# Mutating an antibody Fv against a cyanobacterial kinase

The target is a serine/threonine protein kinase from Cyanophyceae.

Target sequence: MLKQVLSWTGGQPFLTQKLCQLMRDSEQPIPSNQEEQWLANLVAEKIIQDWEMQDQPEHLKTIQDRLLQSPNRPHLLTLYRQILHQEPIQIDDNPYLPELFLSGLVVKRHGKMDVHNRIYQTIFNNDWLERSLS

Starting Fv, with VH and VL each numbered sequentially: VH: QVELVQSGAEVKKPGESLKISCKGSGYEFDDDSIGWVRQAPGKGLEWMGIIDLEDSDIRYSPSFQGQVTISADKSISTAYLQWSSLKASDTAMYYCARGPSRRVFYYLRYWGQGTLVTVSS VL: DIALTQPASVSGSPGQSITISCTGTSSVFGFIFGASWYQQHPGKAPKLMIYESSARPSGVSNRFSGSKSGNTASLTISGLQAEDEADYYCSSSGIIVPGVVFGGGTKLTVL

Computed backbone of the complex, before any changes:
Amino acid sequence: MLKQVLSWTGGQPFLTQKLCQLMRDSEQPIPSNQEEQWLANLVAEKIIQDWEMQDQPEHLKTIQDRLLQSPNRPHLLTLYRQILHQEPIQIDDNPYLPELFLSGLVVKRHGKMDVHNRIYQTIFNNDWLERSLS
Amino acid sequence: QVELVQSGAEVKKPGESLKISCKGSGYEFDDDSIGWVRQAPGKGLEWMGIIDLEDSDIRYSPSFQGQVTISADKSISTAYLQWSSLKASDTAMYYCARGPSRRVFYYLRYWGQGTLVTVSS
Amino acid sequence: DIALTQPASVSGSPGQSITISCTGTSSVFGFIFGASWYQQHPGKAPKLMIYESSARPSGVSNRFSGSKSGNTASLTISGLQAEDEADYYCSSSGIIVPGVVFGGGTKLTVL
């Protein structure tokens, strides 16, 4: 079960603690052979669905605001789009990468930039990105 | 350049075993996952299953659980699909395909050329 | 036993727009699932045309667009051309492993 939790949170401390708390607070027993589905449903219901209403204390909103309220918003969103779609990016000499990295939304893995975790991928997905760019 | 190269076409008789391969190249450090897709002659695409080449986690479609064996040799970036006893109904084109590493929404961006398997007496 | 339903065939004339639908249940195509579309010419491997319901890979014409509303995804091809004649497959993927389900396919004929 810990492996499934970490696959969703990427080890991000706030998300990991929140997901573990949601698991402890769940009244439904974890069915044998369906642990991944059970956890996916919990994440969908308690974190993803209507996330702005469920983001207490604020975490996802803080990440969103770091991008959407930045004077570099169009450049940050364009760079994130490339990372989300796994397109090549120039890591050296990219003037906006440090700000995107400090937002917590992305991480460096094996010399490449990636989205930090599955929860962020699901919240800050292609539809969110295209709405935020328009 | 991500490339998936599959082994050549096979003509077999019912009851024979078979192992076909899919070799990936052109990627550096991503987690590799290789999926298998079947297409019977004149029919649609069917998902068979996936193997994660990093940790050898294998997941089968319910329709194919116990019908085939998916395996890999990650030292050479190669996935395998094998049958212990072929049936005539196994006659199909078999594709390997690769999608994005570490993504919630898996989609098949890179495809092998296909391996035609013909099983007839 | 999870299925995505597509029309068996559609047709259009050059220059027209056509739409191919793909419908499933909430367990296959609900809120947390993404849709993908694949084009397959005879004798060729499938090619990814749309992923995450509406995104286009590099190199795919903007004549191809996708959307998803409820349990139905749609692929729209505008400015229909002869080379668009192919089979088109929708697929579903979500946060559930083992992840991928294909529709039955739609043969597009350009008349």

All structures, and all judgments of stronger, weaker or unchanged binding, are computed rather than measured.

## Design 1: VH Arg103→His

With VH Arg103→His, predicted binding is sharply reduced. This CDR-H3 arginine forms a salt bridge with target Asp114, hydrogen-bonds to the backbone of target Ile83 and Leu84, and lies against target Gln86 and Gln121. The mutant has no reliable modelled placement, probably because the shorter, mostly neutral histidine supplies neither the reach nor the charge.

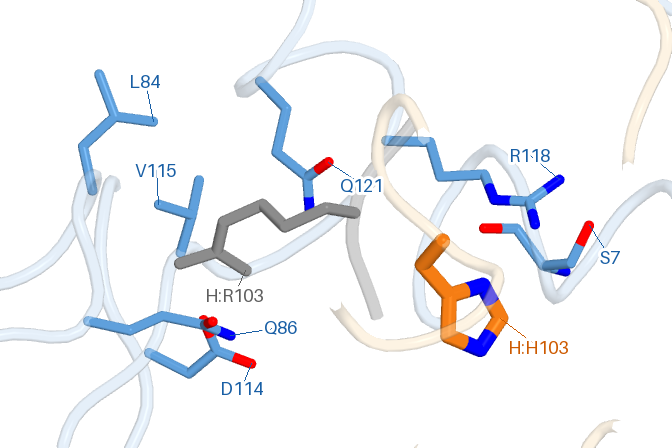
VH Arg103→His overlaid on the template's pose, with the old side chain gray, the new one orange, and target residues including Leu84, Gln86, Asp114 and Gln121 blue. Only one of the repeated predictions is pictured each time, with dashes for its possible hydrogen bonds; only those that persist from model to model count as bonds in the text.

## Design 2: VH Phe29→Ser

VH Phe29→Ser in CDR-H1 is computed to be unfavorable. The phenylalanine has no consistent contact with the target, yet with serine the model cannot settle on a binding mode. Contacts do not explain this, though the ring may support the loop from within.

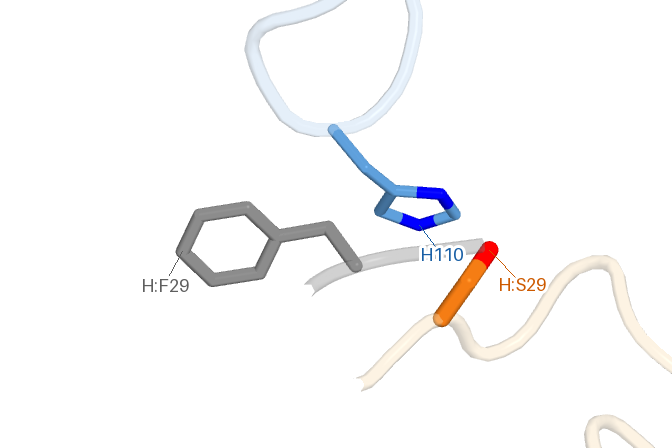
VH Phe29→Ser, shown with target His110.

## Design 3: VL Tyr51→His

The framework mutation VL Tyr51→His leaves predicted binding essentially unchanged. Tyrosine rests against target His85 and hydrogen-bonds to it, whereas histidine makes no lasting contact, so the interaction appears dispensable. The template keeps tyrosine.

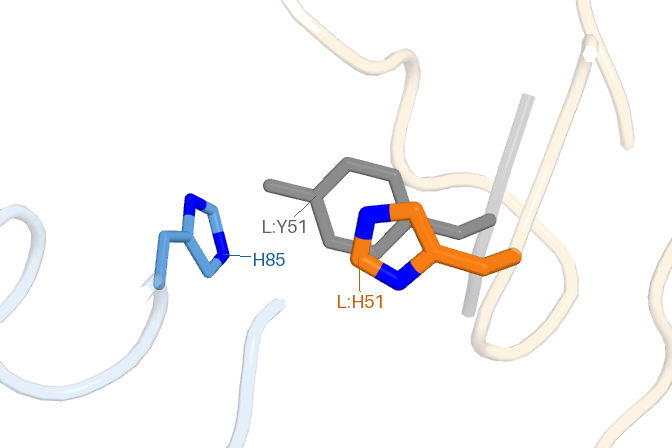
VL Tyr51→His, shown with target His85.

## Design 4: VH Arg109→His

VH Arg109→His is computed to be roughly neutral and is not kept. Neither side chain steadily engages the target from this CDR-H3 position, which may be why a swap so costly at VH 103 is tolerated here.

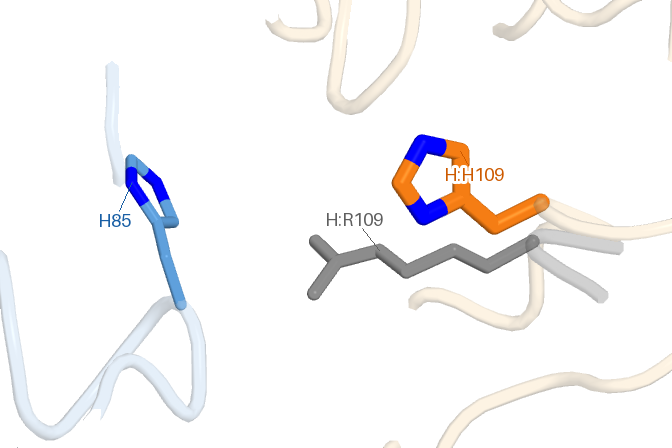
The VH Arg109→His site and target His85.

## Design 5: VL Glu52→Asp

The modelled interface deteriorates with VL Glu52→Asp. The CDR-L2 glutamate sits against target Asn126, while aspartate only grazes target Asn125 and Asn126. Since the charge is preserved, the likely cause is the reach lost with one methylene group.

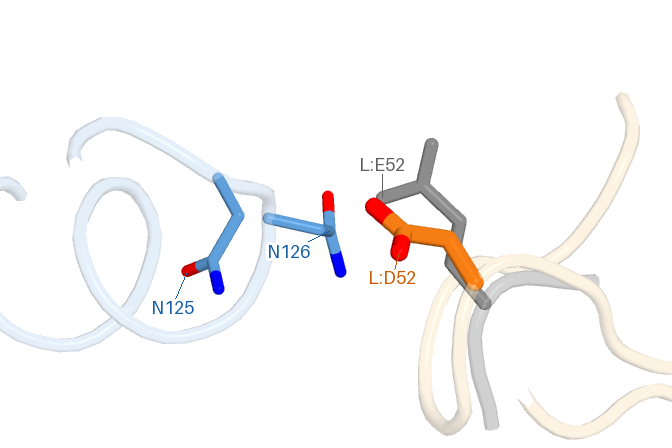
VL Glu52→Asp beside target Asn125 and Asn126.

## Design 6: VH Phe29→Lys

VH Phe29→Lys makes the Fv much less likely to bind, by the model. Again the phenylalanine has no stable target contact to lose, and the mutant cannot be placed with confidence. Both a small polar residue and a long charged one fare poorly, suggesting that CDR-H1 needs hydrophobic bulk here to hold its shape.

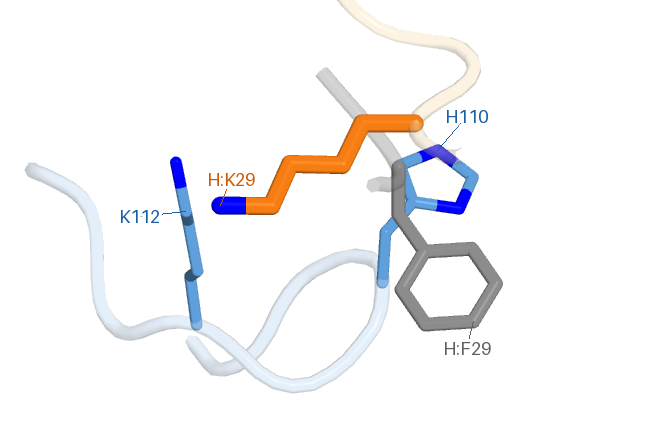
VH Phe29→Lys, shown with target His110 and Lys112.

## Design 7: VH Val104→Leu

VH Val104→Leu is computed to be strongly unfavorable. The CDR-H3 valine nestles against target Arg118 and Gln121 and makes a backbone hydrogen bond to the latter. Leucine yields no dependable complex. Both are hydrophobic, so shape is the probable issue: leucine is longer and lacks the β-branch that may steady the backbone.

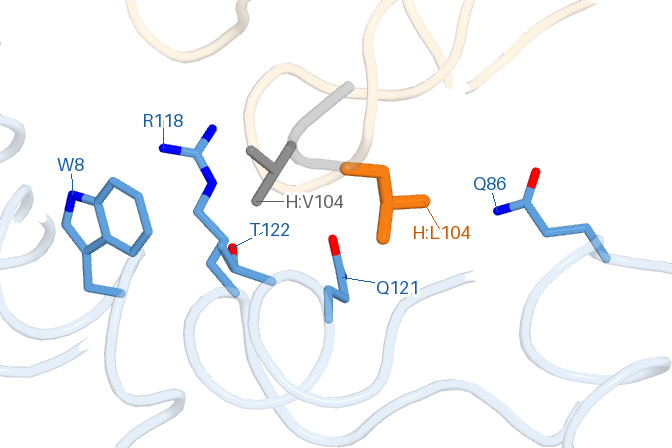
VH Val104→Leu overlaid on the template's pose, among target Trp8, Gln86, Arg118, Gln121 and Thr122.

## Design 8: VL Ser53→Asn

With VL Ser53→Asn, predicted binding is improved. The CDR-L2 serine has no regular partner on the target, but the longer asparagine hydrogen-bonds to target Asp127. An amide is a good donor for a carboxylate, which plausibly explains the gain. Elsewhere, VL Ile95 gains a backbone hydrogen bond to target Arg118, and VH Arg103 loses its packing against target Gln121. This design becomes the template.

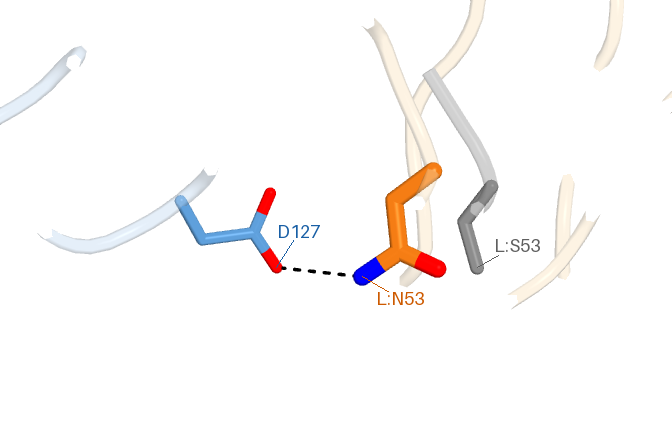
VL Ser53→Asn, shown with target Asp127.

## Design 9: VH Ser33→Asp

VH Ser33→Asp in CDR-H1 reduces predicted binding. Neither residue holds a contact with the target, so the effect seems indirect, perhaps from the new charge disturbing neighboring loops. Backbone hydrogen bonds from VH Ser101 to target Gln86 and from VL Ile95 to target Arg118 disappear, although VH Arg103 again meets target Gln121.

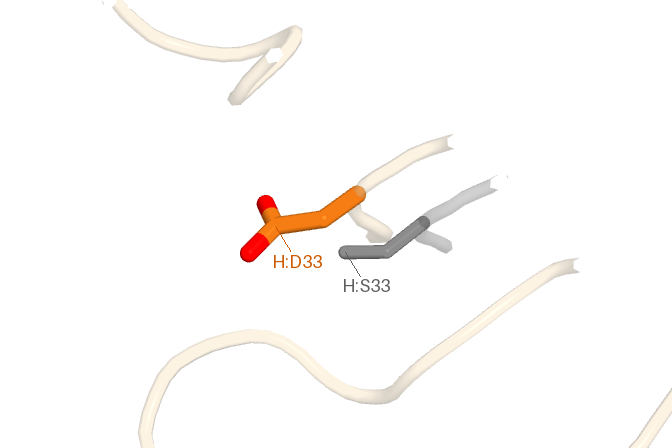
VH Ser33→Asp, with no target residue near enough to draw.

## Design 10: VL Ala55→Ser

An Fv carrying VL Ala55→Ser is less likely to bind, by the model. The CDR-L2 alanine only brushes target His85 and Asn126. Serine hydrogen-bonds to that asparagine, and VH Arg103 regains its packing with target Gln121. However, VL Asn53 loses its hydrogen bond to target Asp127, VL Ser54 loses its own to target Asn126, and VL Ile95 no longer rests on target Ala40. The added bond seems to displace a better arrangement.

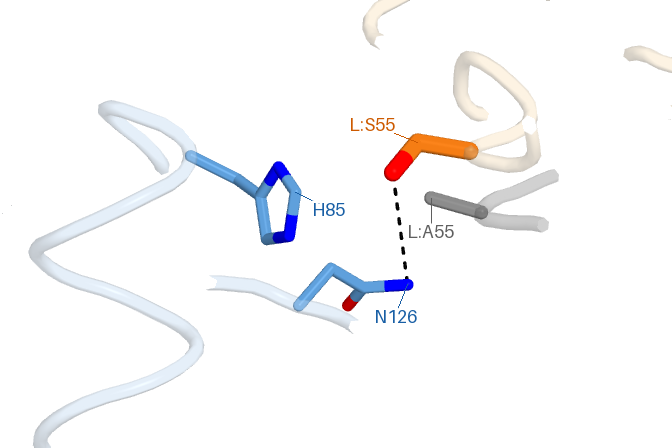
VL Ala55→Ser beside target His85 and Asn126.

## Design 11: VH Pro100→Leu

The modelled interface deteriorates severely with VH Pro100→Leu. Proline makes only glancing contact with target Gln86, yet leucine leaves the binding mode uncertain. So slight a contact hardly explains the result. The proline ring may instead restrain CDR-H3 in the conformation that presents its binding residues.

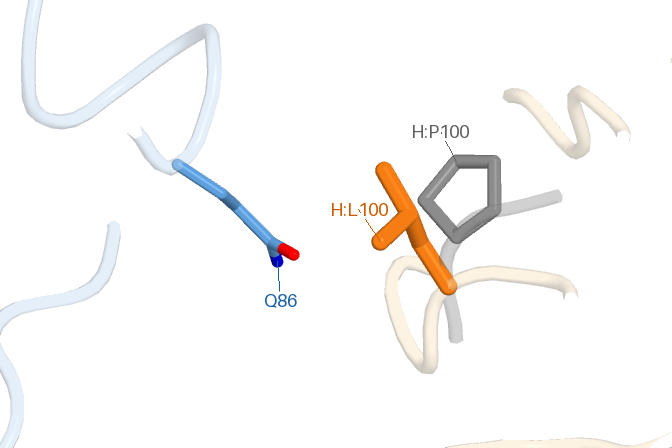
VH Pro100→Leu, shown with target Gln86.

## Design 12: VL Ile96→Gly

Predicted binding is about the same after VL Ile96→Gly. The CDR-L3 isoleucine leans on target Gln37, and glycine keeps no persistent contact. The backbone hydrogen bonds from VH Ser101 to target Gln86 and from VL Ile95 to target Arg118 are also lost. New packing of VH Arg103 against target Gln121 and of VH Val104 against target Trp8 may compensate. The template keeps isoleucine.

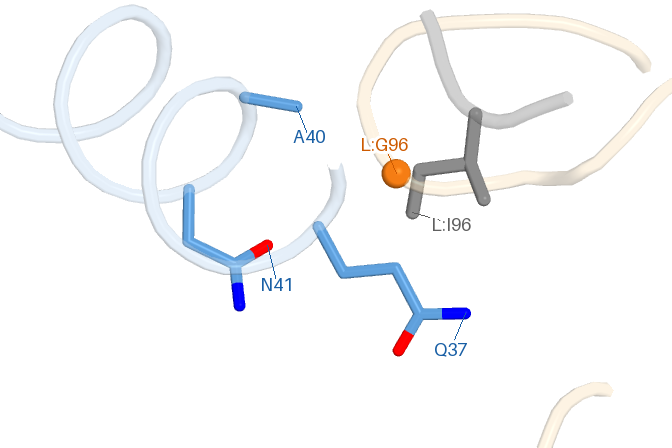
VL Ile96→Gly, shown with target Gln37, Ala40 and Asn41.

## Design 13: VH Asp32→Tyr

VH Asp32→Tyr in CDR-H1 is computed to be favorable. Aspartate has no sustained target contact, and tyrosine just reaches target Gln86. Elsewhere, VL Val97 comes to rest against target Glu36, while VL Ile95 loses its backbone hydrogen bond to target Arg118. The tyrosine's own contact explains little, so a small shift in how the Fv sits may contribute. This design, which retains VL Asn53, becomes the template.

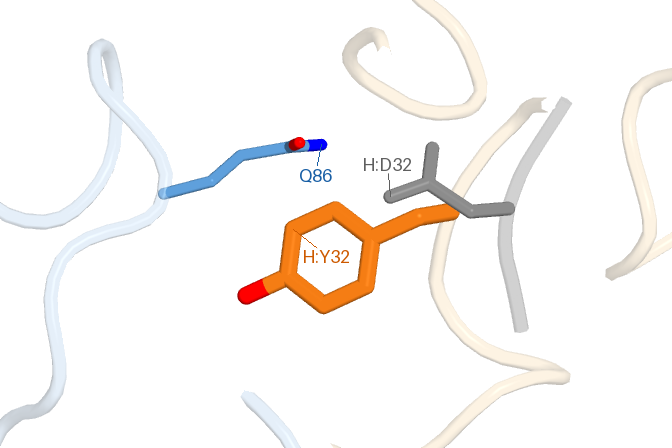
VH Asp32→Tyr, shown with target Gln86.

## Design 14: VL Ile96→Gly

On the template containing VH Tyr32, VL Ile96→Gly greatly reduces predicted binding. Isoleucine's packing against target Gln37 gives way to faint contact with target Gln37 and Ala40, and VL Val97 loses its packing with target Glu36. The CDR-H3 contacts gained in design 12 are not gained here. This template may depend more on CDR-L3, making a flexible glycine harder to tolerate.

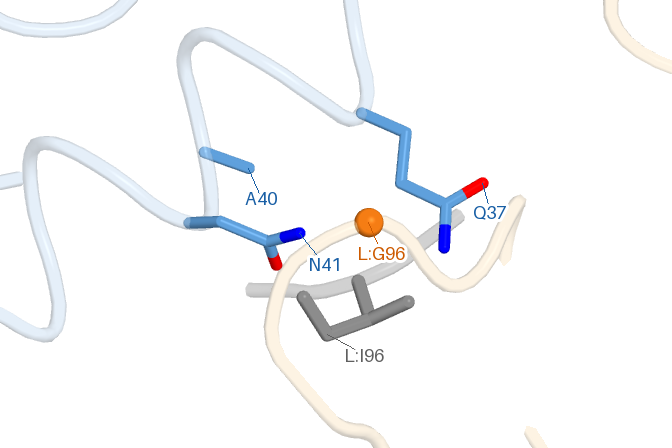
The VL Ile96→Gly site with target Gln37, Ala40 and Asn41.

## VH Asp32→Tyr/VL Ser53→Asn

The best design overall is design 13, carrying VH Asp32→Tyr/VL Ser53→Asn. Its predicted binding is much improved over the starting Fv, and its interface is modelled with confidence.

Final sequence: VH: QVELVQSGAEVKKPGESLKISCKGSGYEFDDYSIGWVRQAPGKGLEWMGIIDLEDSDIRYSPSFQGQVTISADKSISTAYLQWSSLKASDTAMYYCARGPSRRVFYYLRYWGQGTLVTVSS VL: DIALTQPASVSGSPGQSITISCTGTSSVFGFIFGASWYQQHPGKAPKLMIYENSARPSGVSNRFSGSKSGNTASLTISGLQAEDEADYYCSSSGIIVPGVVFGGGTKLTVL

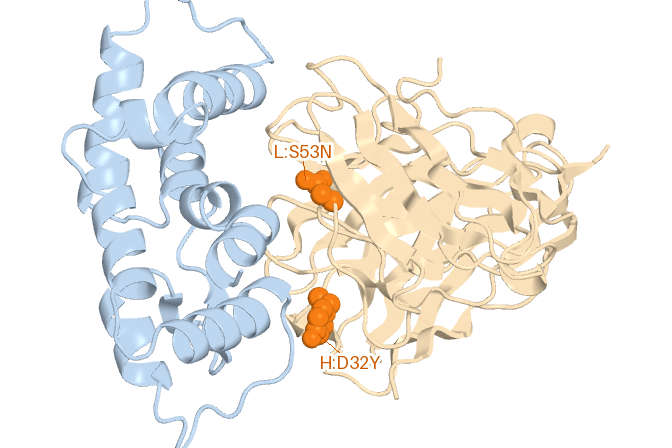
The whole final complex, with the target pale blue, the Fv pale orange, and the side chains from VH Asp32→Tyr/VL Ser53→Asn as orange spheres.

## What the target wants from a binder

The predictions favor an interface built around CDR-H3. VH 103 calls for a long, positive side chain that reaches target Asp114 and the backbone of target Ile83 and Leu84. VH 104 calls for a compact, β-branched one against target Arg118 and Gln121.

In CDR-L2, the model prefers polar residues of sufficient length: glutamate at VL 52 against target Asn126, and asparagine at VL 53 bonding to target Asp127. It also prefers tyrosine over aspartate at VH 32 and, with that tyrosine present, isoleucine's bulk at VL 96 against target Gln37. The final model has salt bridges from VH Asp31 to target Lys112 and from VH Arg59 to target Glu36, though no mutation tests their worth.

Histidine is tolerated at VL 51 and VH 109, but the predictions disfavor shortening VH 103 or VL 52, enlarging VH 104, and placing aspartate at VH 33 or serine at VL 55. They also favor keeping VH Phe29 and VH Pro100, which have little contact with the target but probably shape the binding loops.